# Designing an antibody Fv against a tetratricopeptide repeat protein

The target is a tetratricopeptide repeat protein from *Streptomyces*.

Target sequence: LRARHSHANWTGKAGDAAQARDLFAALVTDRARVLGPDHPHTLAARVHHARWTGDAGDPAQARDLWATLVTDRVRVLGADHPDTLRARHSHANWTGKAGDAAQARDLFAALVTDRGRVLGPDHPHTLSARREQASWTRQAGSARDTYS

Starting Fv, with each chain numbered sequentially: VH: EVQLQESGPSLVKPSQTLSLTCSVTGDSVSLGEWSWIRKFPGNKLEYMGYINLQGITKYHPSLKSRISITRDTSKNQYYLQLNSVTTEDTATYYCASYLLAVWGAGTTVTVSS VL: DIVLTQSPATLSVTPGDSVSLSCRASQSVHSSLHWYQQKSHESPRLLIKYAKELESGIPSRFSGSGSGTDFTLSINSVETEDFGMYFCQQRNSSPWTFGGGTKLEIK

Computed backbone of the complex, before any changes:
Amino acid sequence: LRARHSHANWTGKAGDAAQARDLFAALVTDRARVLGPDHPHTLAARVHHARWTGDAGDPAQARDLWATLVTDRVRVLGADHPDTLRARHSHANWTGKAGDAAQARDLFAALVTDRGRVLGPDHPHTLSARREQASWTRQAGSARDTYS
Amino acid sequence: EVQLQESGPSLVKPSQTLSLTCSVTGDSVSLGEWSWIRKFPGNKLEYMGYINLQGITKYHPSLKSRISITRDTSKNQYYLQLNSVTTEDTATYYCASYLLAVWGAGTTVTVSS
Amino acid sequence: DIVLTQSPATLSVTPGDSVSLSCRASQSVHSSLHWYQQKSHESPRLLIKYAKELESGIPSRFSGSGSGTDFTLSINSVETEDFGMYFCQQRNSSPWTFGGGTKLEIK
């Protein structure tokens, strides 16, 4: 279990993001069966699966994997939990990388508000979300939403 | 297990507002992300938009000036409002989960004088 | 908008035949291509997600393949309950779009 997790991470770091993605997908399935779908180790494997899916060049699937992780972490840990807020950051990031800069901007705006309330307006994580909001705001303004 | 059911009028006059309700059972509306889809005569499906966990909405660009998706946690419902309808809005309307794994039964709305 | 072109528009088969339904995207959707079945008087049902992942509860005679722009839904040994409409959907780029559908009907 832990050996498979470490192997999958080293595979991705060696430059084979697609193989890391597939190793973590299998690990998610096996951990969900043995430990349950809400177990911390199952959720950790889902985090890495979503990360390597994005790094393997599938940002829309990464966005959707992170969206479902946010939903599940709100249910299991609560909306204000650090891991829930971290998942929201990744969801917003991959939404923007999937080409939806306007939606990413809005997701980061909401995250800035909630991190500011939970951690304070000057907390490094609040500032990081604010920087991302500004970046995606610029990208939304420079790109016409004409792909409709 | 999550279940979705649409309700609302079956006939709406042109220029009026179409208002539909989706009742959610088996899960809290505040803990999910929810969509509206419509199917036109001739089997054309259109993804209309969604509301996410934080209450943030995303709409089809062609509908953006006329559409609103909202939710009410106390009733465990979410809603579609489509303003200024025309006969081209005649369709079967479906509510569904964000990734479209769960669908309501659908409700047919005719826009006619 | 990404246009999804499904072919054929209608496919007439006998139960027991194996079939393939095509969905072609006007630009790459990577793996974000999903397949739905809609029988008469029913709502759509998700069959395949992310091109190849069988949805829980869907019979193993259904499978998906492809990536990028060319995708296939395969049904191995069609059963009588399989007749109806089949739609593909992409969620790679906004707006999210559906194909025009393939009608699978009894010969």

All structures here are computed, so every effect on binding is a prediction rather than a measurement.

## CDR-H2 and the light-chain loops

What happens with heavy Q54→E and light P95→Y, given that the starting Fv has no reliable pose from which to read contacts? The design ranks worse than the start. Its placement is also uncertain, so contacts offer no explanation.

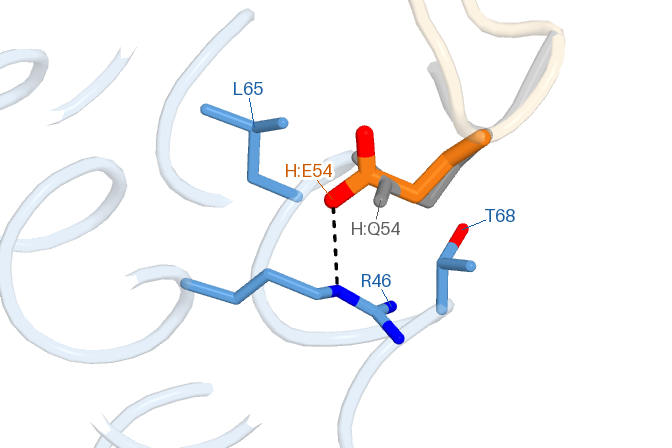
Heavy Q54→E near target R46, L65 and T68, with the old binder overlaid on the new pose (old side chain gray, new orange, target blue). Only one of the repeated predictions is pictured each time, with dashes for its possible hydrogen bonds; only those that persist from model to model count as bonds in the text.

How do heavy L53→R and I56→V fare, again without known contacts? They score below the start. One adds charge and the other trims a hydrophobic side chain, but no dependable pose shows which matters.

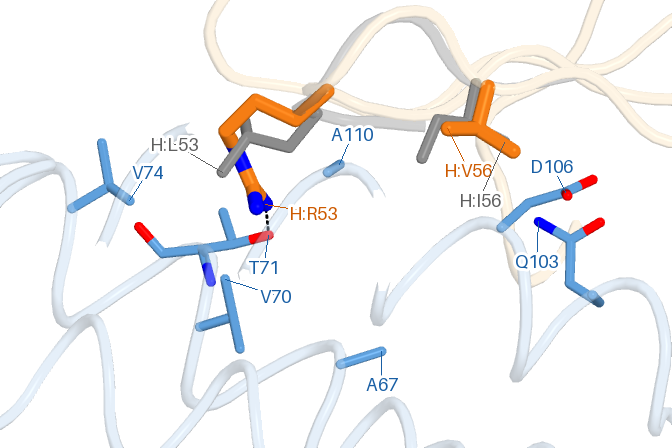
Heavy L53→R and I56→V near target T71, V74, D106 and A110.

What about light Y50→L alone, its partners likewise unknown? It is predicted to be deleterious. The pose stays unresolved, so a role for the lost ring or hydroxyl is only a guess.

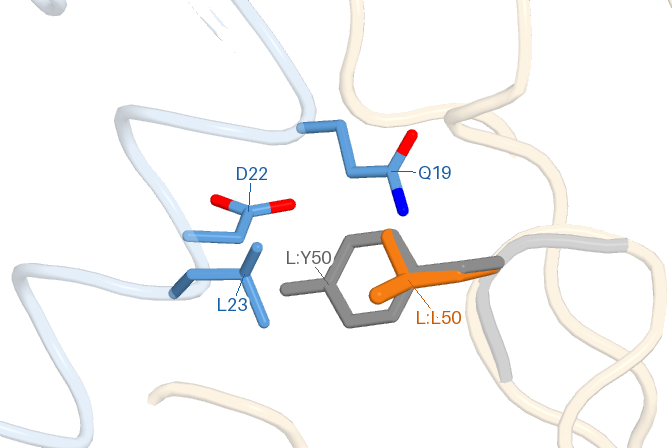
Light Y50→L near target Q19, D22 and L23, with the old binder overlaid on the new pose.

What follows from moving a tryptophan along the still unplaced CDR-L3, through light N92→W and W96→Q? The design underperforms in silico. It has no settled placement to interpret, and the start remains the parent sequence, the best so far on which new mutations are made.

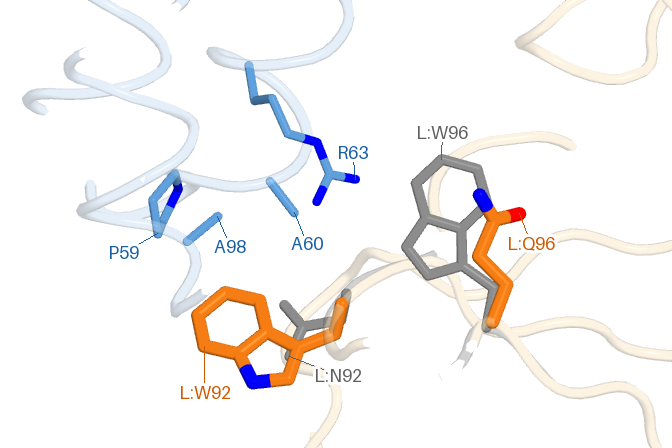
Light N92→W and W96→Q near target P59, A60, R63 and A98.

How do heavy Q54→N and light H30→R compare, with neither old residue assigned a partner? They rank better and enter the parent sequence. A pose emerges in which light R30 hydrogen-bonds to the backbone of target G57 and lies against D58 and P59, while heavy N54 grazes target R88. Arginine's reach may help secure this target loop, though neither mutation is tested alone.

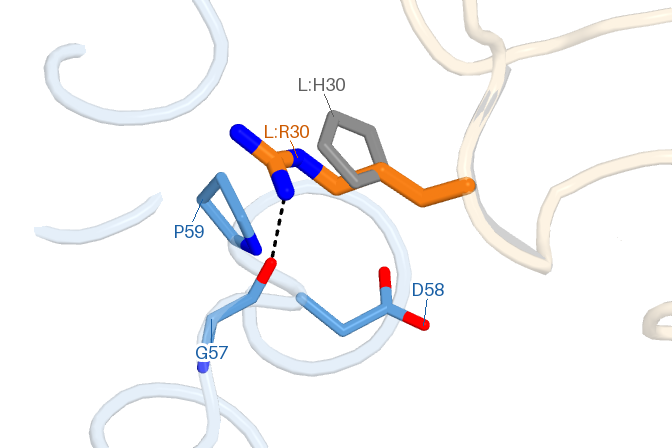
Light H30→R with target G57, D58 and P59.

## The target helices and the D100 loop

Heavy E33 in CDR-H1 brushes target A67 and H91, while heavy K58 in CDR-H2 forms a salt bridge with target D100 and rests on Q103. What do E33→I and K58→R do? They outperform the parent sequence in silico, and both are kept. Heavy I33 meets target T71, and R58 retains the lysine's contacts. Heavy L53 moves from target V74 to T71, and light S94 loses a hydrogen bond to target D100. Isoleucine may suit threonine's methyl group, but the credit belongs to the pair.

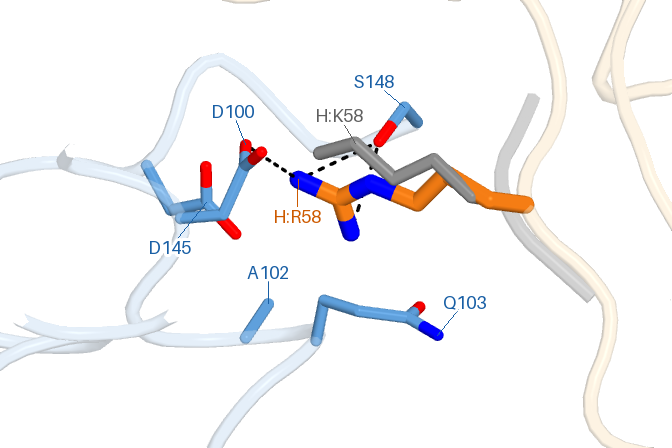
Heavy K58→R with target D100, A102 and Q103.

Heavy Y98 in CDR-H3 hydrogen-bonds to target D64, and light R30 in CDR-L1 leans on target P59. What comes of Y98→S with R30→G? The design scores far below the parent sequence. It no longer docks reliably, plausibly because serine lacks tyrosine's reach and glycine has no side chain to offer.

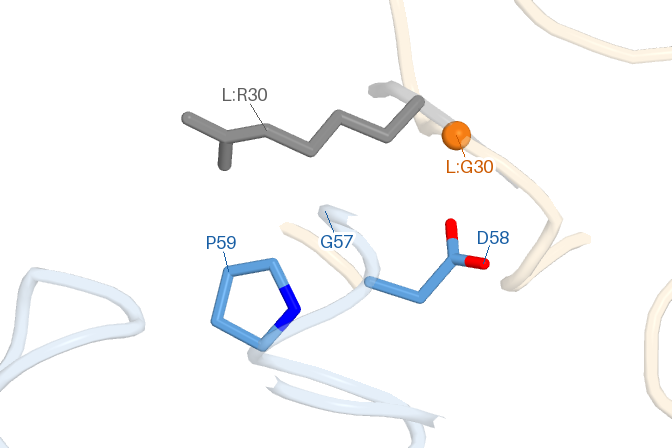
Light R30→G with target G57, D58 and P59.

In CDR-H2, heavy I56 sits against target D106 and L107, while heavy Y59 has no consistent partner. How do I56→N and Y59→Q fare? They rank worse and are dropped. N56 only skims target D106, Q59 grazes target S148, and heavy P61 gains contact with target Y147. These peripheral contacts probably cannot replace isoleucine's nonpolar fit against the helix.

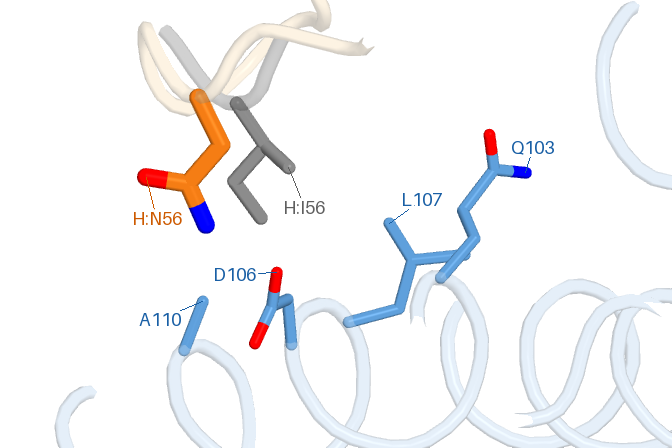
Heavy I56→N with target Q103, D106, L107 and A110.

Light W96 in CDR-L3 lies against target R63. What is the effect of the aromatic exchange W96→F? It is predicted to be strongly deleterious, so tryptophan stays. The pose becomes uncertain, suggesting that the broad indole ring supports the arginine in a way the smaller ring cannot.

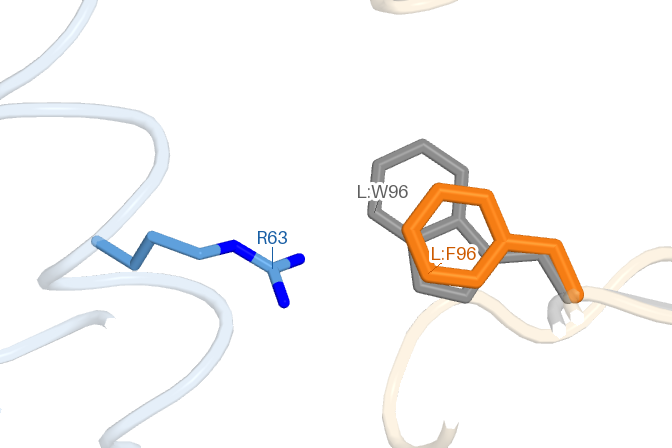
Light W96→F beside target R63, with the variant overlaid on the earlier pose.

## The surface around target T71 and R88

Heavy G32 in CDR-H1 only just reaches target T71. What does G32→K do? It scores above the parent sequence and is carried forward. K32 now packs against T71, while heavy R58 adds packing with target D100 and light S94 with target Y147. Lysine shows no salt bridge, so its hydrocarbon stem may matter more than its charge.

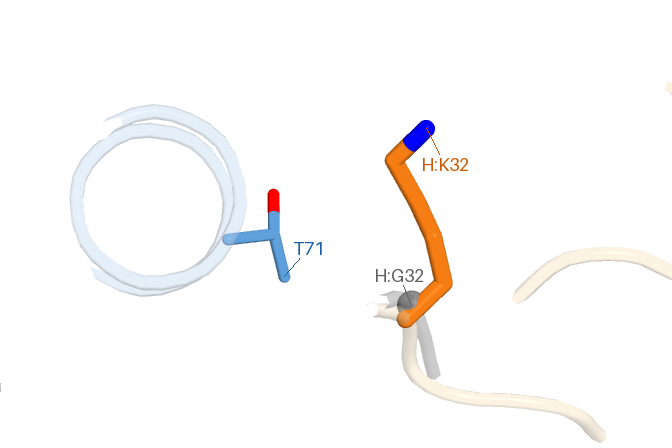
Heavy G32→K beside target T71.

In CDR-H2, heavy N52 has glancing contact with target H91 and L107, as heavy N54 does with target R88 and D114. How do N52→T and N54→F perform? The pair is predicted to be beneficial and joins the parent sequence. F54 settles against target V70 and R88, T52 brushes target Q103, and heavy L31 loses contact with target V74. A ring covering both valine and arginine is a likely reason, though its contribution is not isolated.

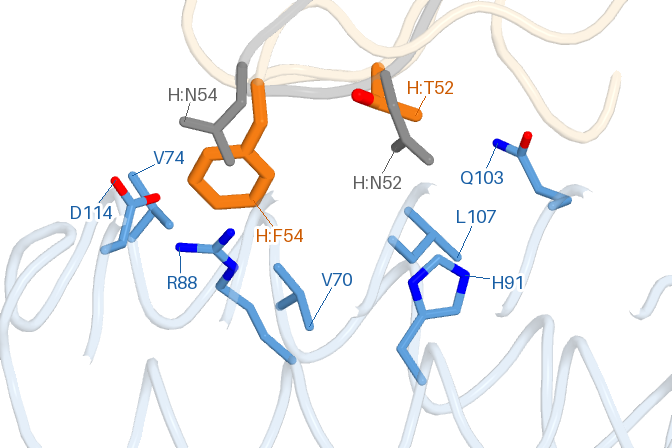
Heavy N52→T and N54→F with target V70, R88, H91 and Q103.

## The light-chain face and CDR-H2

Heavy I56 covers target D106, L107 and A110. Light Y50 in CDR-L2 lies against target Q61 and D64, hydrogen-bonding to the latter. What follows from heavy I56→K with light Y50→N? The design ranks far worse and is discarded. K56 finds no stable partner, and N50 keeps only target Q61. Heavy Y98 also loses its hydrogen bond to target D64 and its contact with A67, although heavy I33 regains target T71. Disturbing two patches at once may explain the size of the drop.

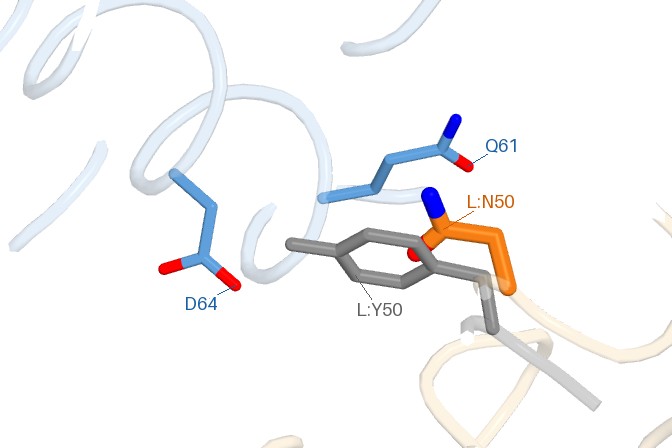
Light Y50→N with target Q61 and D64.

Light S31 in CDR-L1 grazes target D58, and light N92 in CDR-L3 skims target A60 and A98. What do S31→Y and N92→I bring? They underperform the parent sequence by a wide margin in silico. Both contacts remain faint, with I92 also brushing target R63, but the pose shifts and light W96 loses R63. The new side chains may displace the Fv without adding useful packing.

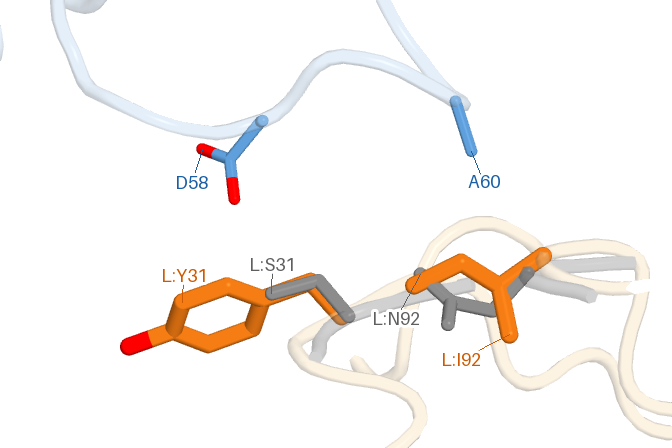
Light S31→Y and N92→I with target D58 and A60.

## Around target D100 and V70

Heavy R58 pairs with the charge of target D100 and rests on Q103. How does R58→I compare? It scores below the parent sequence, so arginine stays. I58 still meets Q103 but cannot form the salt bridge, and a recovered hydrogen bond from light S94 to D100 apparently does not compensate.

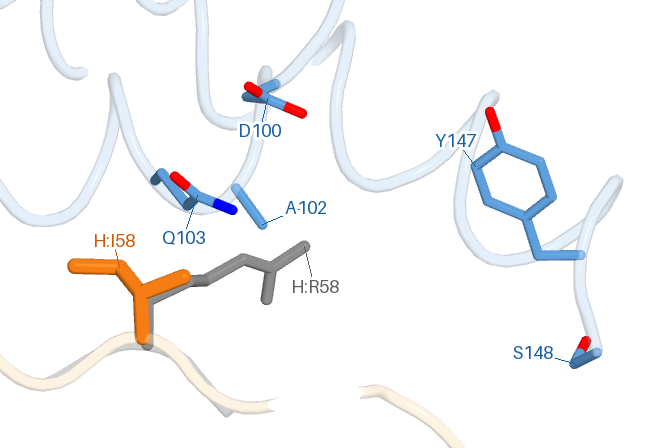
Heavy R58→I with target D100, Q103 and Y147.

Light S94 in CDR-L3 has no persistent target contact at this point. What does S94→F change? It is predicted to be neutral and is not adopted. The ring merely brushes target D100, whose carboxylate probably offers little to a hydrophobic group.

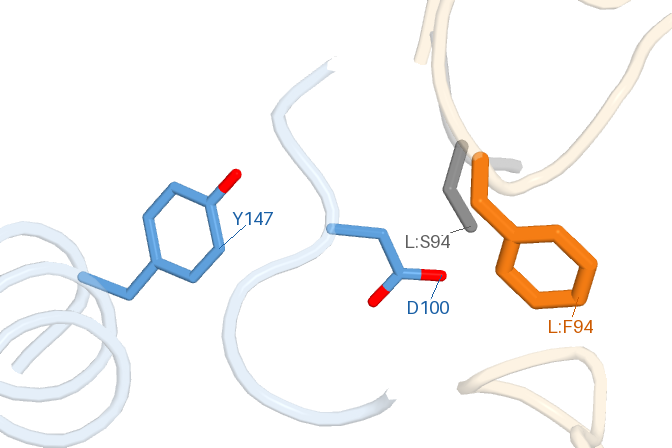
Light S94→F with target D100 and Y147.

Heavy F54 lies against target V70 and R88. What happens when F54→Y adds a hydroxyl? The design ranks far worse, and phenylalanine is retained. No reliable pose remains to show why, but the hydroxyl might clash or be buried without a partner.

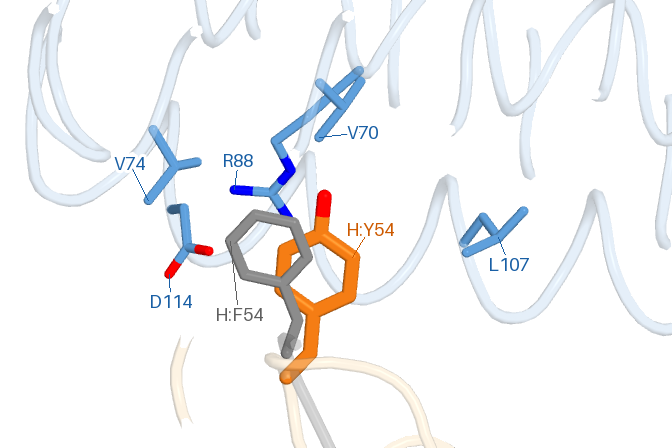
Heavy F54→Y near target V70, R88 and D114, with the variant overlaid on the earlier pose.

## The whole interface

The best design carries heavy G32→K, E33→I, N52→T, Q54→F (by way of N) and K58→R, plus light H30→R. It ranks far better than the start and has a confidently predicted interface.

Final sequence: VH: EVQLQESGPSLVKPSQTLSLTCSVTGDSVSLKIWSWIRKFPGNKLEYMGYITLFGITRYHPSLKSRISITRDTSKNQYYLQLNSVTTEDTATYYCASYLLAVWGAGTTVTVSS VL: DIVLTQSPATLSVTPGDSVSLSCRASQSVRSSLHWYQQKSHESPRLLIKYAKELESGIPSRFSGSGSGTDFTLSINSVETEDFGMYFCQQRNSSPWTFGGGTKLEIK

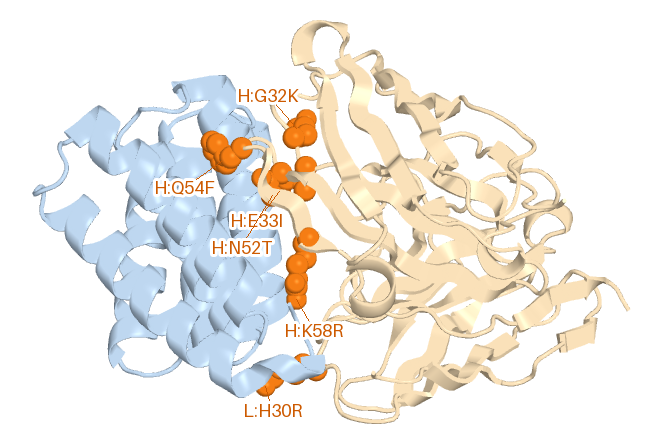
The final complex, with the target pale blue, the binder pale orange and side chains that differ from the start as orange spheres.

Around target Q61, R63 and D64, the predictions favor large aromatic residues and polar partners. Heavy Y98 and light Y50 hydrogen-bond to D64, light R91 forms a salt bridge with it, and heavy L99 packs against it. Light W96 covers target R63, light E53 hydrogen-bonds to target Q61, and light R30 reaches target P59.

Across the rest of the site, they favor mostly nonpolar packing from the heavy chain: K32 on target T71, L53 on target T71 and V74, F54 on target V70 and R88, and I56 on target D106, L107 and A110. A positive side chain at heavy 58 complements target D100, while heavy Y50 hydrogen-bonds to target Q103.

Single mutations argue against a hydroxyl on heavy F54, a smaller ring at light 96, leucine at light 50 and loss of the charge at heavy 58. Paired mutations suggest, less firmly, avoiding polar residues at heavy 56, shortening heavy Y98 and light R30 together, or placing hydrophobic bulk at light 31 and 92. Even an exchange between similar aromatic residues can carry a large predicted cost.